# Computational design notebook: a minibinder against a DUF3077 domain-containing protein

The target was a DUF3077 domain-containing protein from Gammaproteobacteria, possibly one domain of a longer chain. The most distinctive residue of the site was the target's Arg76, a long, positively charged side chain on a helix, with oily residues such as Ile44 and Leu80 nearby. A binder here has to satisfy charge and grease side by side.

Target sequence: MTDSQSSSQFVPLVKRSQCTSMNVLYFDSTAPAKNLLDCATKRIYLAGDLSTIVNEVDNLPTKAIKKMVLASELLRSDSLALIETVQNRYRSK

The binder was a 93-residue minibinder with helices joined by loops.

Starting binder sequence: DDDDEDEDEDEEDLLEFIRRFARKFRAILATKIFDHDDDEEIEALKEALEEAAEEAEGGGPEAGVEILYKLLRAWIELDQALIEKAEKLRGLV

Predicted structure:
């Protein structure tokens, strides 16, 4: 009863992550900050791994490089939304 | 008879691709996530981004790969800054 959910609890991911004209991917903006930050940092580490592979592997085709960069950007964009949610929760008091 | 001779535009797409991601990189640096961070590191990232954008406009086709690797180095620095921000937030909540 005291923990009833608001209608804005689920926040859509950025339009690029949707890959379609309507929002279908959401995150729970009321999740514990630890969980939001864990999700964000794991995605950022994965994006960094992709960037490292592009930098270290010789003779990658340009199309492969573009796809790996696009994948890392999606991960990073989702991570920003999560981090910003935690920051706003803490700083907007 | 739909051989891929008309698909050579993939080479020209690299510079356009770089410009789009430089713009997105700039938008990330302008977020409030970095409002209280060390300005010297953020300004260095902004300068690398502006240099990459100018090189993309003035360079020939071979410049695109070098510009991409400069952006990859800046992306690694950005990922480290995002991780540091997430860890600071974790300590506060």
């Amino acid at each position: 009863m005291t923990d009833s959910q608001s209608s804005s609890q689920f926040v859509p991911l950025v339009k690029r992550s949707q890959c379609t004209s309507m929002n279908v991917l959401y995150f729970d903006s009321t999740a514990p900050a630890k969980n939001l930050l864990d999700c964000a940092t794991k995605r950022i580490y994965l994006a960094g791994d992709l960037s490292t592979i592009v930098n270290e592997v010789d003779n990658l085709p340009t199309k492969a490089i573009k796809k790996m960069v696009l994948a890392s950007e999606l991960l990073r964009s989702d991570s920003l939304a999560l981090i910003e949610t935690v920051q706003n929760r803490y700083r907007s008091k | 008879d739909d051989d891929d001779e008309d698909e050579d535009e993939d080479e020209e797409d690299l510079l356009e691709f770089i410009r789009r991601f430089a713009r997105k990189f700039r938008a990330i640096l302008a977020t409030k996530i970095f409002d209280h961070d060390d300005d010297e590191e953020i300004e260095a990232l902004k300068e690398a981004l502006e240099e990459a954008a100018e090189e993309a406009e003035g360079g020939g086709p071979e410049a695109g790969v070098e510009i991409l690797y400069k952006l990859l180095r800046a992306w690694i620095e950005l990922d480290q800054a995002l991780i540091e921000k997430a860890e600071k937030l974790r300590g506060l909540v």

All structures and effects below were computed, the effects from interface scores; nothing was measured by experiment. Each design carried one or two mutations and was compared with the reference, meaning the best design so far. The starting binder was the first reference.

## Design 1: Lys32Tyr

The affinity of the Lys32Tyr variant, set against the reference, was predicted to come out even. Position 32 lies in a loop. The reference had no reliably modelled pose, so its lysine could not be assigned a contact. Tyr32 was modelled against the target's Glu84 and Arg91, with hydrogen bonds to Gln87, Asn88 and Arg91. Tyrosine offers both a ring and a hydroxyl, but these contacts brought no predicted gain. The reference stayed as it was.

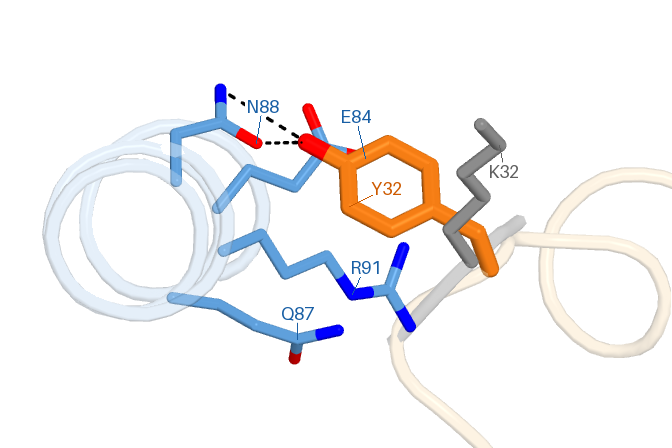
Close-up of Lys32Tyr, with the old side chain in gray, the new one in orange and the target's Glu84, Gln87, Asn88 and Arg91 in blue. These views use one predicted model apiece and draw its polar contacts as dashes; the description keeps to bonds found in a majority of the models.

## Design 2: Ile83Leu

The Ile83Leu variant was set against the reference, and its predicted binding to the target was found to be indistinguishable. Residue 83 is on helix 3 of the binder. Neither version gave a dependable pose, so no contact could be compared. The swap itself is mild: both side chains are oily and of equal size, differing only in where they branch. The reference was unchanged.

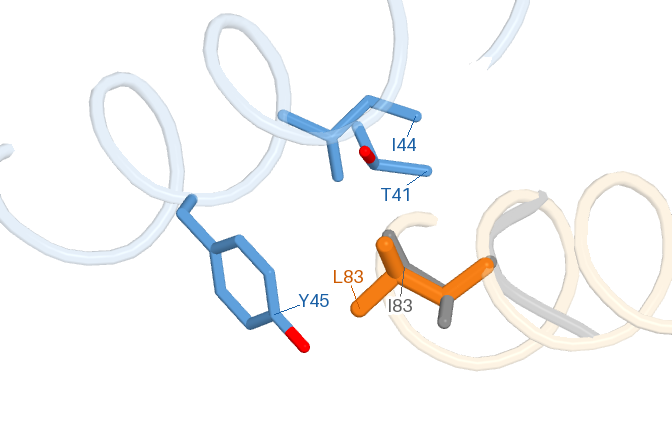
Close-up of Ile83Leu, with the target's Thr41, Ile44 and Tyr45.

## Design 3: Tyr69Asp and Glu87Met

For the Tyr69Asp/Glu87Met variant, binding to the target probably persisted unchanged. Both positions are on helix 3. The reference still lacked a trustworthy pose, so the earlier roles of Tyr69 and Glu87 were unknown. In the variant, Asp69 lay against the target's Gln87, and Met87 against the target's Val69. An oily methionine suits a valine, but the contacts gave no sign of a net benefit. Neither mutation was kept.

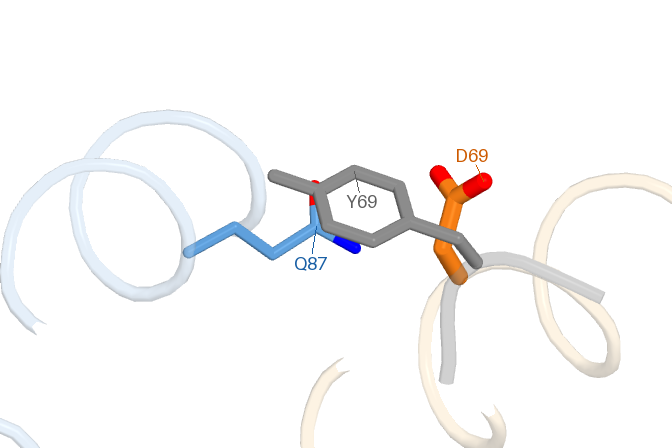
Close-up of Tyr69Asp, with the old binder laid onto the new pose and the target's Gln87 drawn.

## Design 4: Ile28Asp and Asp79His

Together, Ile28Asp on helix 1 and Asp79His on helix 3 were predicted to favor binding to the target. The old contacts could not be read, again for want of a reliable pose. In the new model, Asp28 formed a salt bridge with the target's Arg76, while His79 nestled against the target's Ile44, Ala47, Gly48 and Arg76. Opposite charges attract, which may account for part of the gain, though the pair was never separated. Both mutations were carried forward in a new reference.

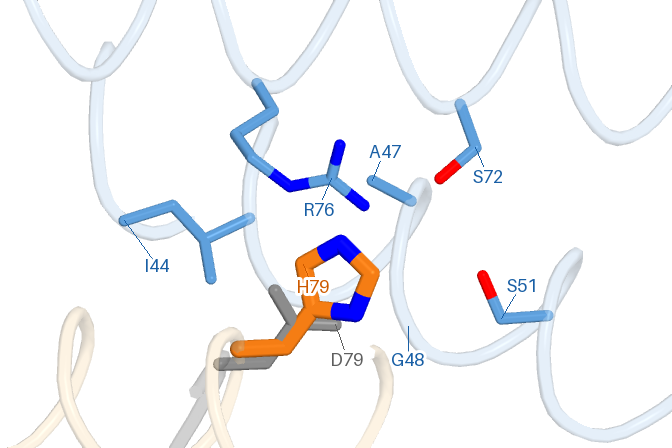
Close-up of Asp79His, with the target's Ile44, Ala47, Gly48, Ser51, Ser72 and Arg76.

## Design 5: Asp1Gly

The affinity of the Asp1Gly variant, set against the reference, was expected to come out even. Residue 1 is in the loop at the start of the chain, and neither aspartate nor glycine held a steady contact with the target. Elsewhere, the backbone of binder Ile33 gained a hydrogen bond to the target's Gln87, while binder Lys85 lost one to the same residue. A position so detached probably has little influence. The reference stayed.

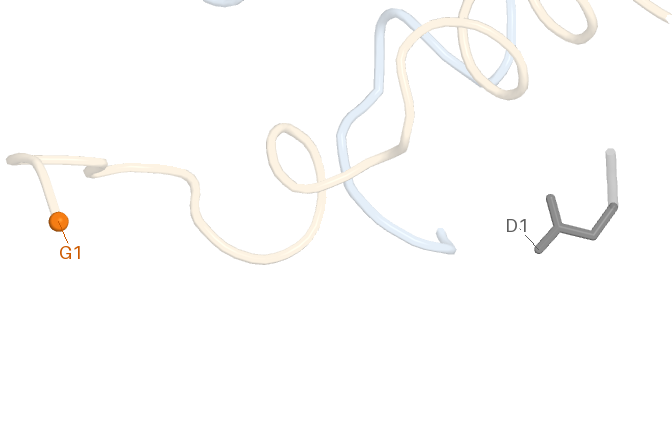
Close-up of Asp1Gly, with the old binder laid onto the new pose and no target residue close enough to be drawn.

## Design 6: Leu92Val

The Leu92Val variant was set against the reference, and its predicted binding to the target was found to be inferior. Leu92, near the end of helix 3, had only grazed the target's Tyr90. With valine, the pose was no longer dependable. Valine is shorter and may reach the tyrosine less well, but so slender a contact does not fully explain the loss. Leu92 was retained.

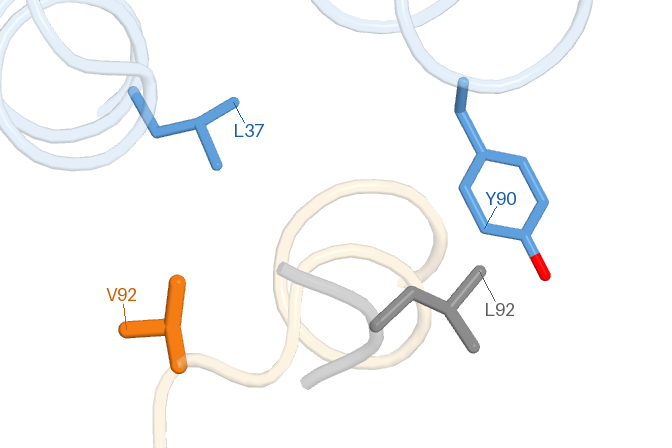
Close-up of Leu92Val, with the variant laid onto the earlier design's pose and the target's Leu37 and Tyr90 drawn.

## Design 7: Tyr69Lys

For the Tyr69Lys variant, binding to the target was predicted to improve. On helix 3, Tyr69 had rested its ring against the target's Asn55. Lys69 made only light contact with the target's Asn55 and Asp58. The contacts became thinner, not richer, so they explain little; a positive charge near an aspartate may nonetheless be welcome. Lys69 joined Asp28 and His79 in the new reference.

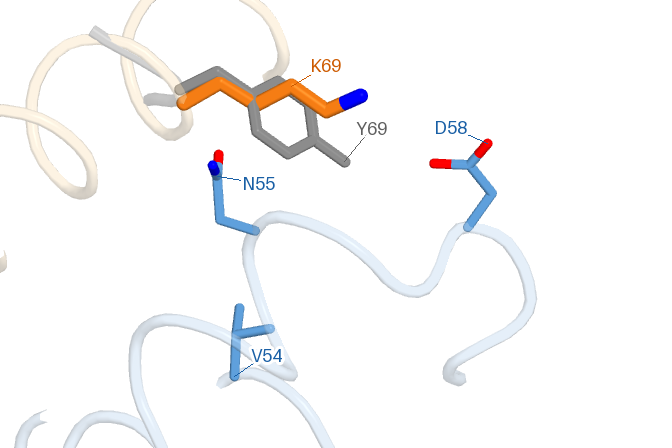
Close-up of Tyr69Lys, with the target's Val54, Asn55 and Asp58.

## Design 8: Asp28Pro and Leu82Val

Asp28Pro and Leu82Val, together within the binding region of the binder, were predicted to disfavor binding to the target. Asp28 had lain against the target's Arg76 and Leu80 and formed a salt bridge with Arg76; Pro28 had no steady contact. On helix 3, residue 82 exchanged the target's Arg76 for Ile44 while keeping Leu80. Binder Lys24 also lost its salt bridge with the target's Glu73, and binder Ile83 its contact with Thr41. Losing the charge at 28 is a plausible cause, but the two mutations cannot be told apart. The reference stood.

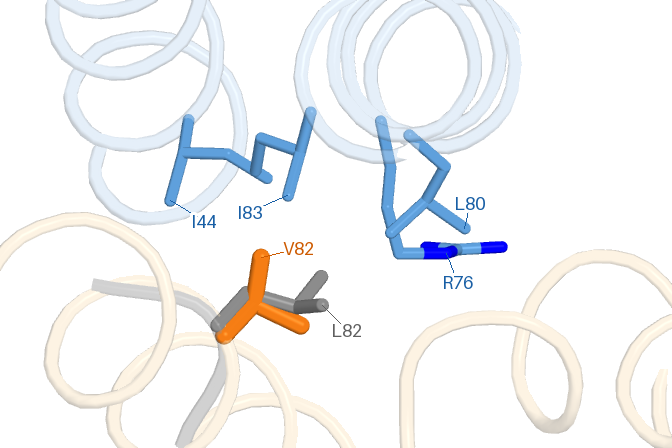
Close-up of Leu82Val, with the target's Ile44, Arg76, Leu80 and Ile83.

## Design 9: Lys69Phe and His79Asp

The affinity of the Lys69Phe/His79Asp variant, set against the reference, was predicted to come out even. Phe69 settled on the target's Val54 and Asn55, where Lys69 had made light contact with Asn55 and Asp58. Asp79 kept the target's Ile44 and gained a salt bridge with Arg76, but gave up His79's packing on Ala47, Gly48 and Arg76. Meanwhile, binder Asp28 lost its own salt bridge with Arg76. One acid may simply have replaced another as Arg76's partner. Neither mutation was kept.

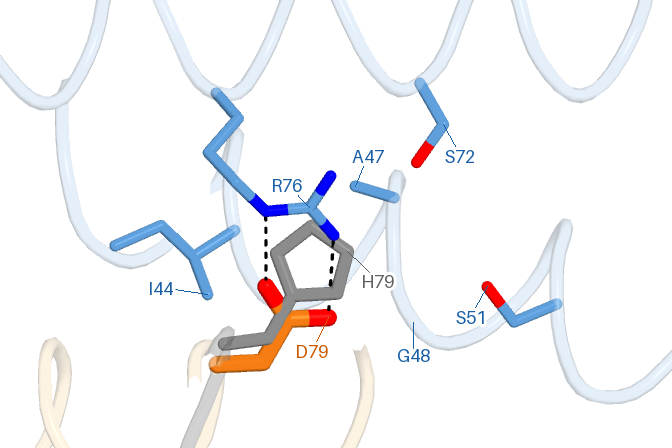
Close-up of His79Asp, with the target's Ile44, Ala47, Gly48, Ser51, Ser72 and Arg76.

## Design 10: Lys24Thr

The Lys24Thr variant was set against the reference, and its predicted binding to the target was found to be far superior. On helix 1, Lys24 had packed against the target's Glu73 and formed a salt bridge with it. Thr24 only brushed that glutamate. Binder Phe21 now lay against Glu73, and Lys69 against the target's Asn55. These modest additions do not explain so large a gain, especially with a salt bridge lost. Thr24 entered the new reference.

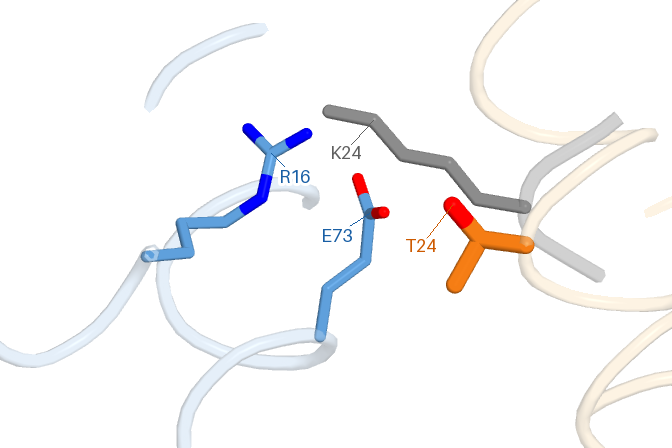
Close-up of Lys24Thr, with the target's Arg16 and Glu73.

## Design 11: Leu89Asn

For the Leu89Asn variant, binding to the target was predicted to deteriorate greatly. Leu89, on helix 3, had packed against the target's Leu37, Val86 and Gln87. With asparagine, no reliable pose remained. A polar amide is probably a poor substitute for an oily side chain between a leucine and a valine. Leu89 was kept.

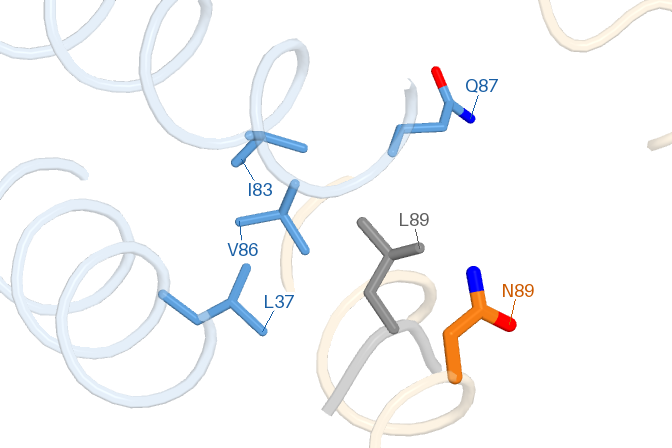
Close-up of Leu89Asn, with the variant laid onto the earlier design's pose and the target's Leu37, Ile83, Val86 and Gln87 drawn.

## Design 12: Leu78Ile

Leu78Ile within the binding region of the binder was predicted to disfavor binding to the target strongly. On helix 3, Leu78 had lain along the target's Arg76; Ile78 held no steady contact. Several contacts shifted elsewhere, including a new hydrogen bond from binder Lys85 to the target's Gln87. Both residues are oily, so shape rather than polarity is the likelier issue, but one lost contact hardly accounts for the size of the drop. The reference remained.

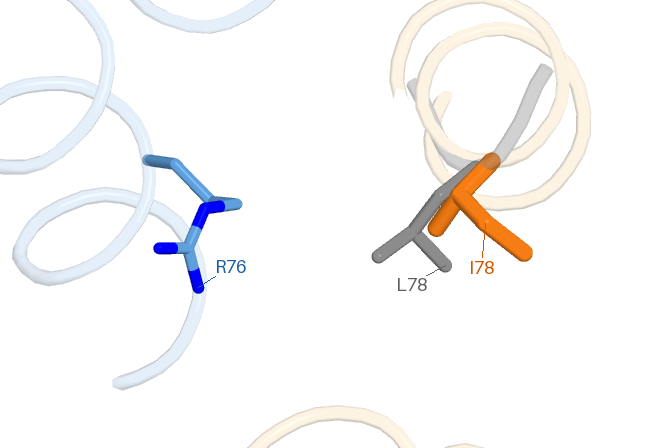
Close-up of Leu78Ile, with the target's Arg76.

## Design 13: Phe21His and Leu89Thr

The affinity of the Phe21His/Leu89Thr variant, set against the reference, was predicted to come out far behind. Phe21, on helix 1, had packed against the target's Val69 and Glu73, and Leu89 against Leu37, Val86 and Gln87. Neither replacement had a dependable pose. Both mutations put a more polar group where an oily one had been, which probably hurt, but their shares cannot be divided. Neither was retained.

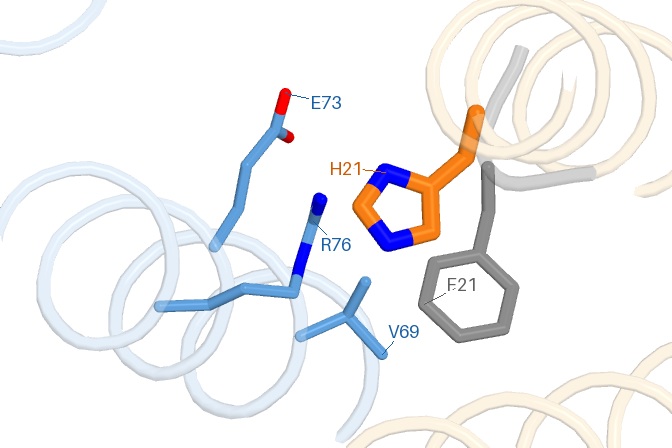
Close-up of Phe21His, with the target's Val69, Glu73 and Arg76.

## Design 14: Phe17Tyr

The Phe17Tyr variant was set against the reference, and its predicted binding to the target was found to be far inferior. Phe17, on helix 1, had covered the target's Lys66, Val69 and Leu70. Tyr17 kept only Val69 in packing, while its side chain hydrogen-bonded to the backbone of Leu70. That bond evidently did not compensate in the prediction; the added hydroxyl may fit this greasy patch poorly. Phe17 stayed.

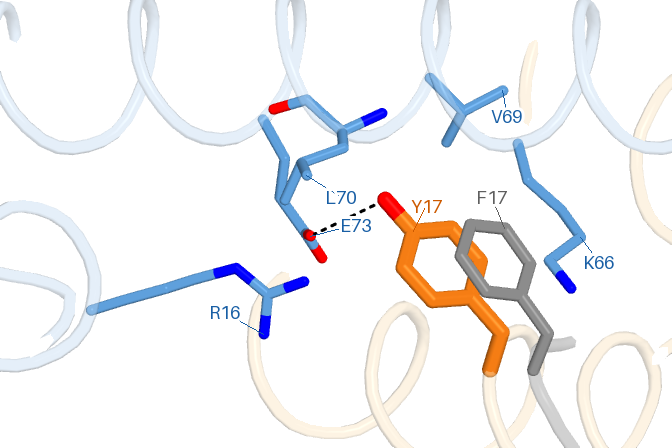
Close-up of Phe17Tyr, with the target's Arg16, Lys66, Val69, Leu70 and Glu73.

## Design 15: Phe17Ile

For the Phe17Ile variant, binding to the target was predicted to deteriorate greatly. Ile17 still packed on the target's Lys66 and Val69 but let go of Leu70. Binder Lys69 also lost a salt bridge with the target's Asp58, and binder Leu78 its contact with Arg76. Isoleucine is oily but smaller than phenylalanine, so it probably fills the patch less completely. The reference was unchanged.

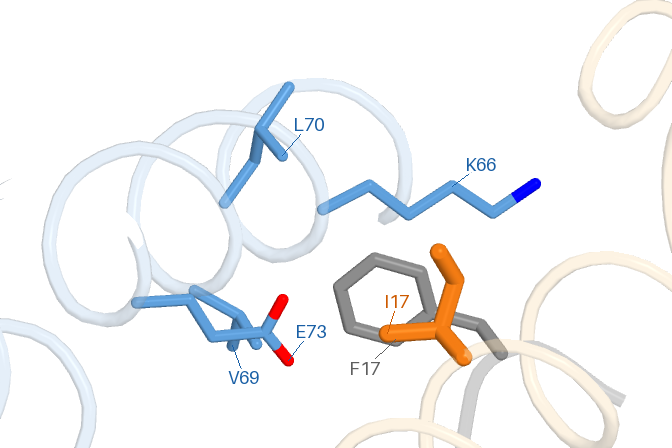
Close-up of Phe17Ile, with the target's Lys66, Val69, Leu70 and Glu73.

## Design 16: Ile76Pro

Ile76Pro within the binding region of the binder was predicted to disfavor binding to the target strongly. Ile76, on helix 3, had packed against the target's Ser51 and Thr52. The proline version had no reliable pose. Proline tends to disrupt helices, so the damage may extend beyond one side chain. Ile76 was retained.

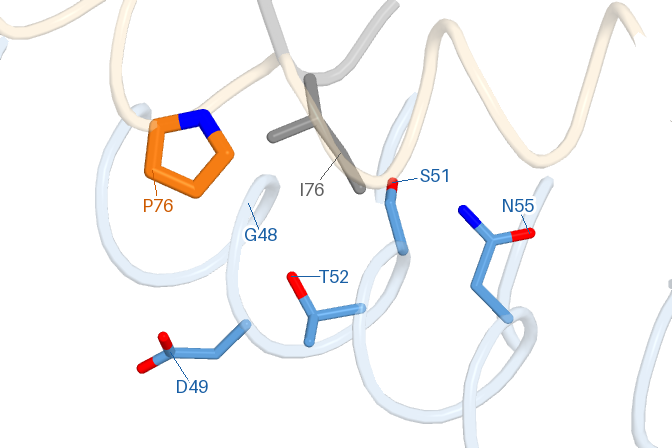
Close-up of Ile76Pro, with the variant laid onto the earlier design's pose and the target's Gly48, Asp49, Ser51, Thr52 and Asn55 drawn.

## Design 17: Leu78Lys

The affinity of the Leu78Lys variant, set against the reference, was predicted to come out behind. As with isoleucine at this position, the packing on the target's Arg76 disappeared. New contacts arose elsewhere, among them binder Leu14 on the target's Lys66 and binder Arg73 hydrogen-bonded to Asn55, without rescuing the prediction. Lysine carries the same charge as Arg76, which probably discourages close approach. Leu78 stayed.

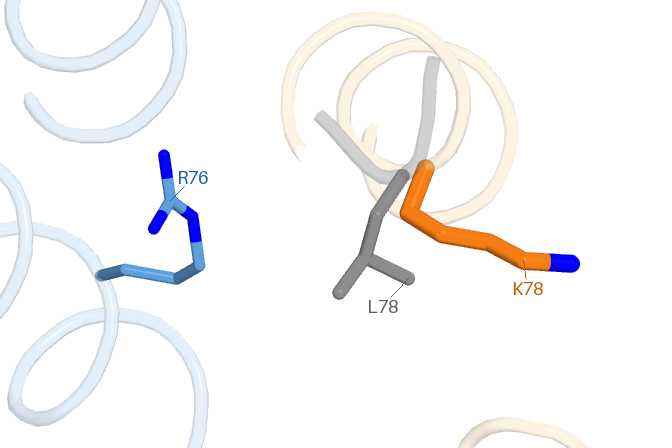
Close-up of Leu78Lys, with the target's Arg76.

## Design 18: His79Val and Glu87His

The His79Val/Glu87His variant was set against the reference, and its predicted binding to the target was found to be far inferior. Val79 kept the target's Ile44 but lost Ala47, Gly48 and Arg76. Residue 87 moved from a faint touch on the target's Thr41 to packing on Leu37. Binder Trp75 and Leu89 also lost contacts, with Ser72 and Val86 respectively. Valine's smaller size may explain the narrower reach at 79, but the mutations came as a pair. The reference stood.

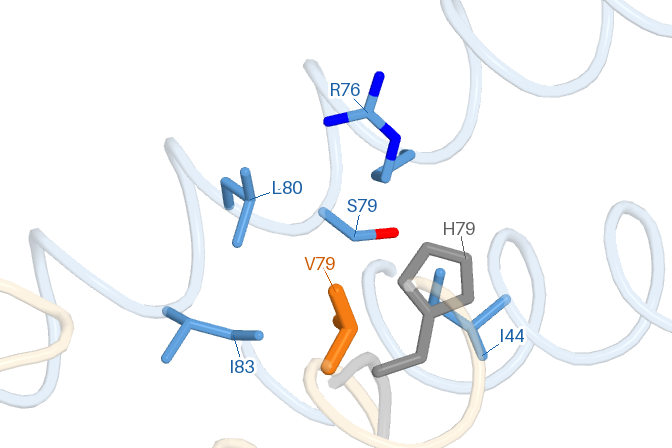
Close-up of His79Val, with the old binder laid onto the new pose and the target's Ile44, Arg76, Ser79, Leu80 and Ile83 drawn.

## Design 19: Trp75Ala

For the Trp75Ala variant, binding to the target was predicted to improve. Trp75, on helix 3, had spread over the target's Ser72, Glu73 and Arg76; Ala75 merely skimmed Arg76. Binder His79 gained a hydrogen bond to Arg76, and binder Thr31 a contact with Leu80, while binder Leu14 and Phe21 lost contacts with Thr62 and Glu73. Removing the bulky ring may have given His79 better access to Arg76, though the contacts do not settle it. Ala75 was carried forward.

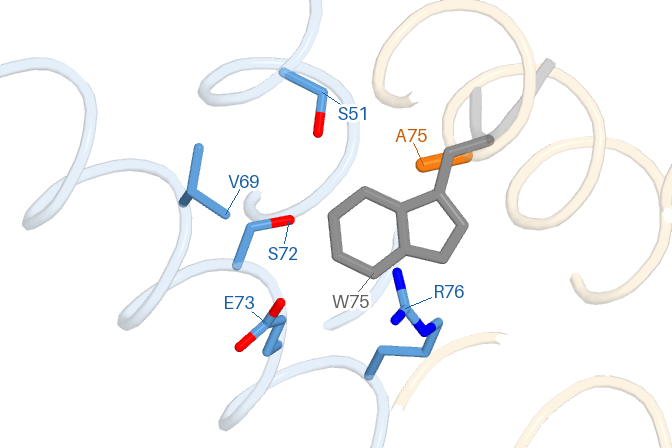
Close-up of Trp75Ala, with the target's Ser51, Val69, Ser72, Glu73 and Arg76.

## The final design

Design 19 was the overall best, predicted to bind far better than the starting binder. It combined Lys24Thr, Ile28Asp, Tyr69Lys, Trp75Ala and Asp79His, and its interface was modelled with confidence. Whether it binds in reality is unknown.

Final binder sequence: DDDDEDEDEDEEDLLEFIRRFARTFRADLATKIFDHDDDEEIEALKEALEEAAEEAEGGGPEAGVEILKKLLRAAIELHQALIEKAEKLRGLV

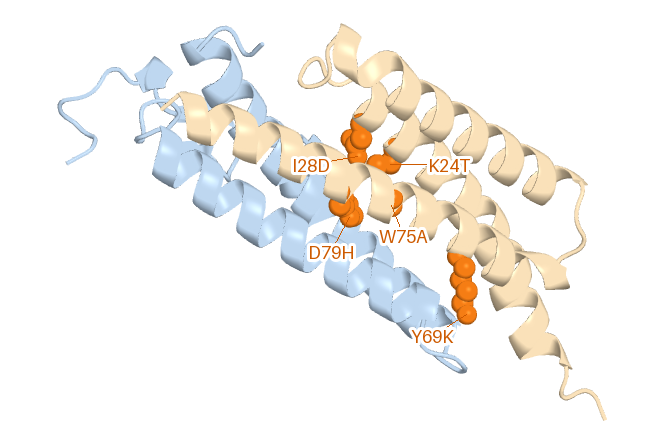
The whole final complex, with the target in pale blue, the binder in pale orange and the side chains that differ from the start as orange spheres.

## What this target wants from a binder

The predictions favor an oily core flanked by well-placed charge. On helix 1, position 17 calls for phenylalanine over the target's Lys66, Val69 and Leu70: both tyrosine and isoleucine fell far behind. On helix 3, leucine is favored at 89, beside the target's Leu37 and Val86; asparagine alone was far worse, and threonine also failed, though alongside a change at 21. Leucine is likewise favored at 78, where isoleucine and lysine both lost the contact with Arg76. Isoleucine at 76 suits Ser51 and Thr52, and proline there is best avoided.

Around the target's Arg76, the predictions favor an acid at 28 and histidine at 79, with more doubt, since every change at these positions came in a pair. Lysine is preferred to tyrosine at 69, near Asn55 and Asp58. Finally, more contact is not always better: threonine at 24 and alanine at 75 touched the target less than the residues they replaced, yet both were predicted to help.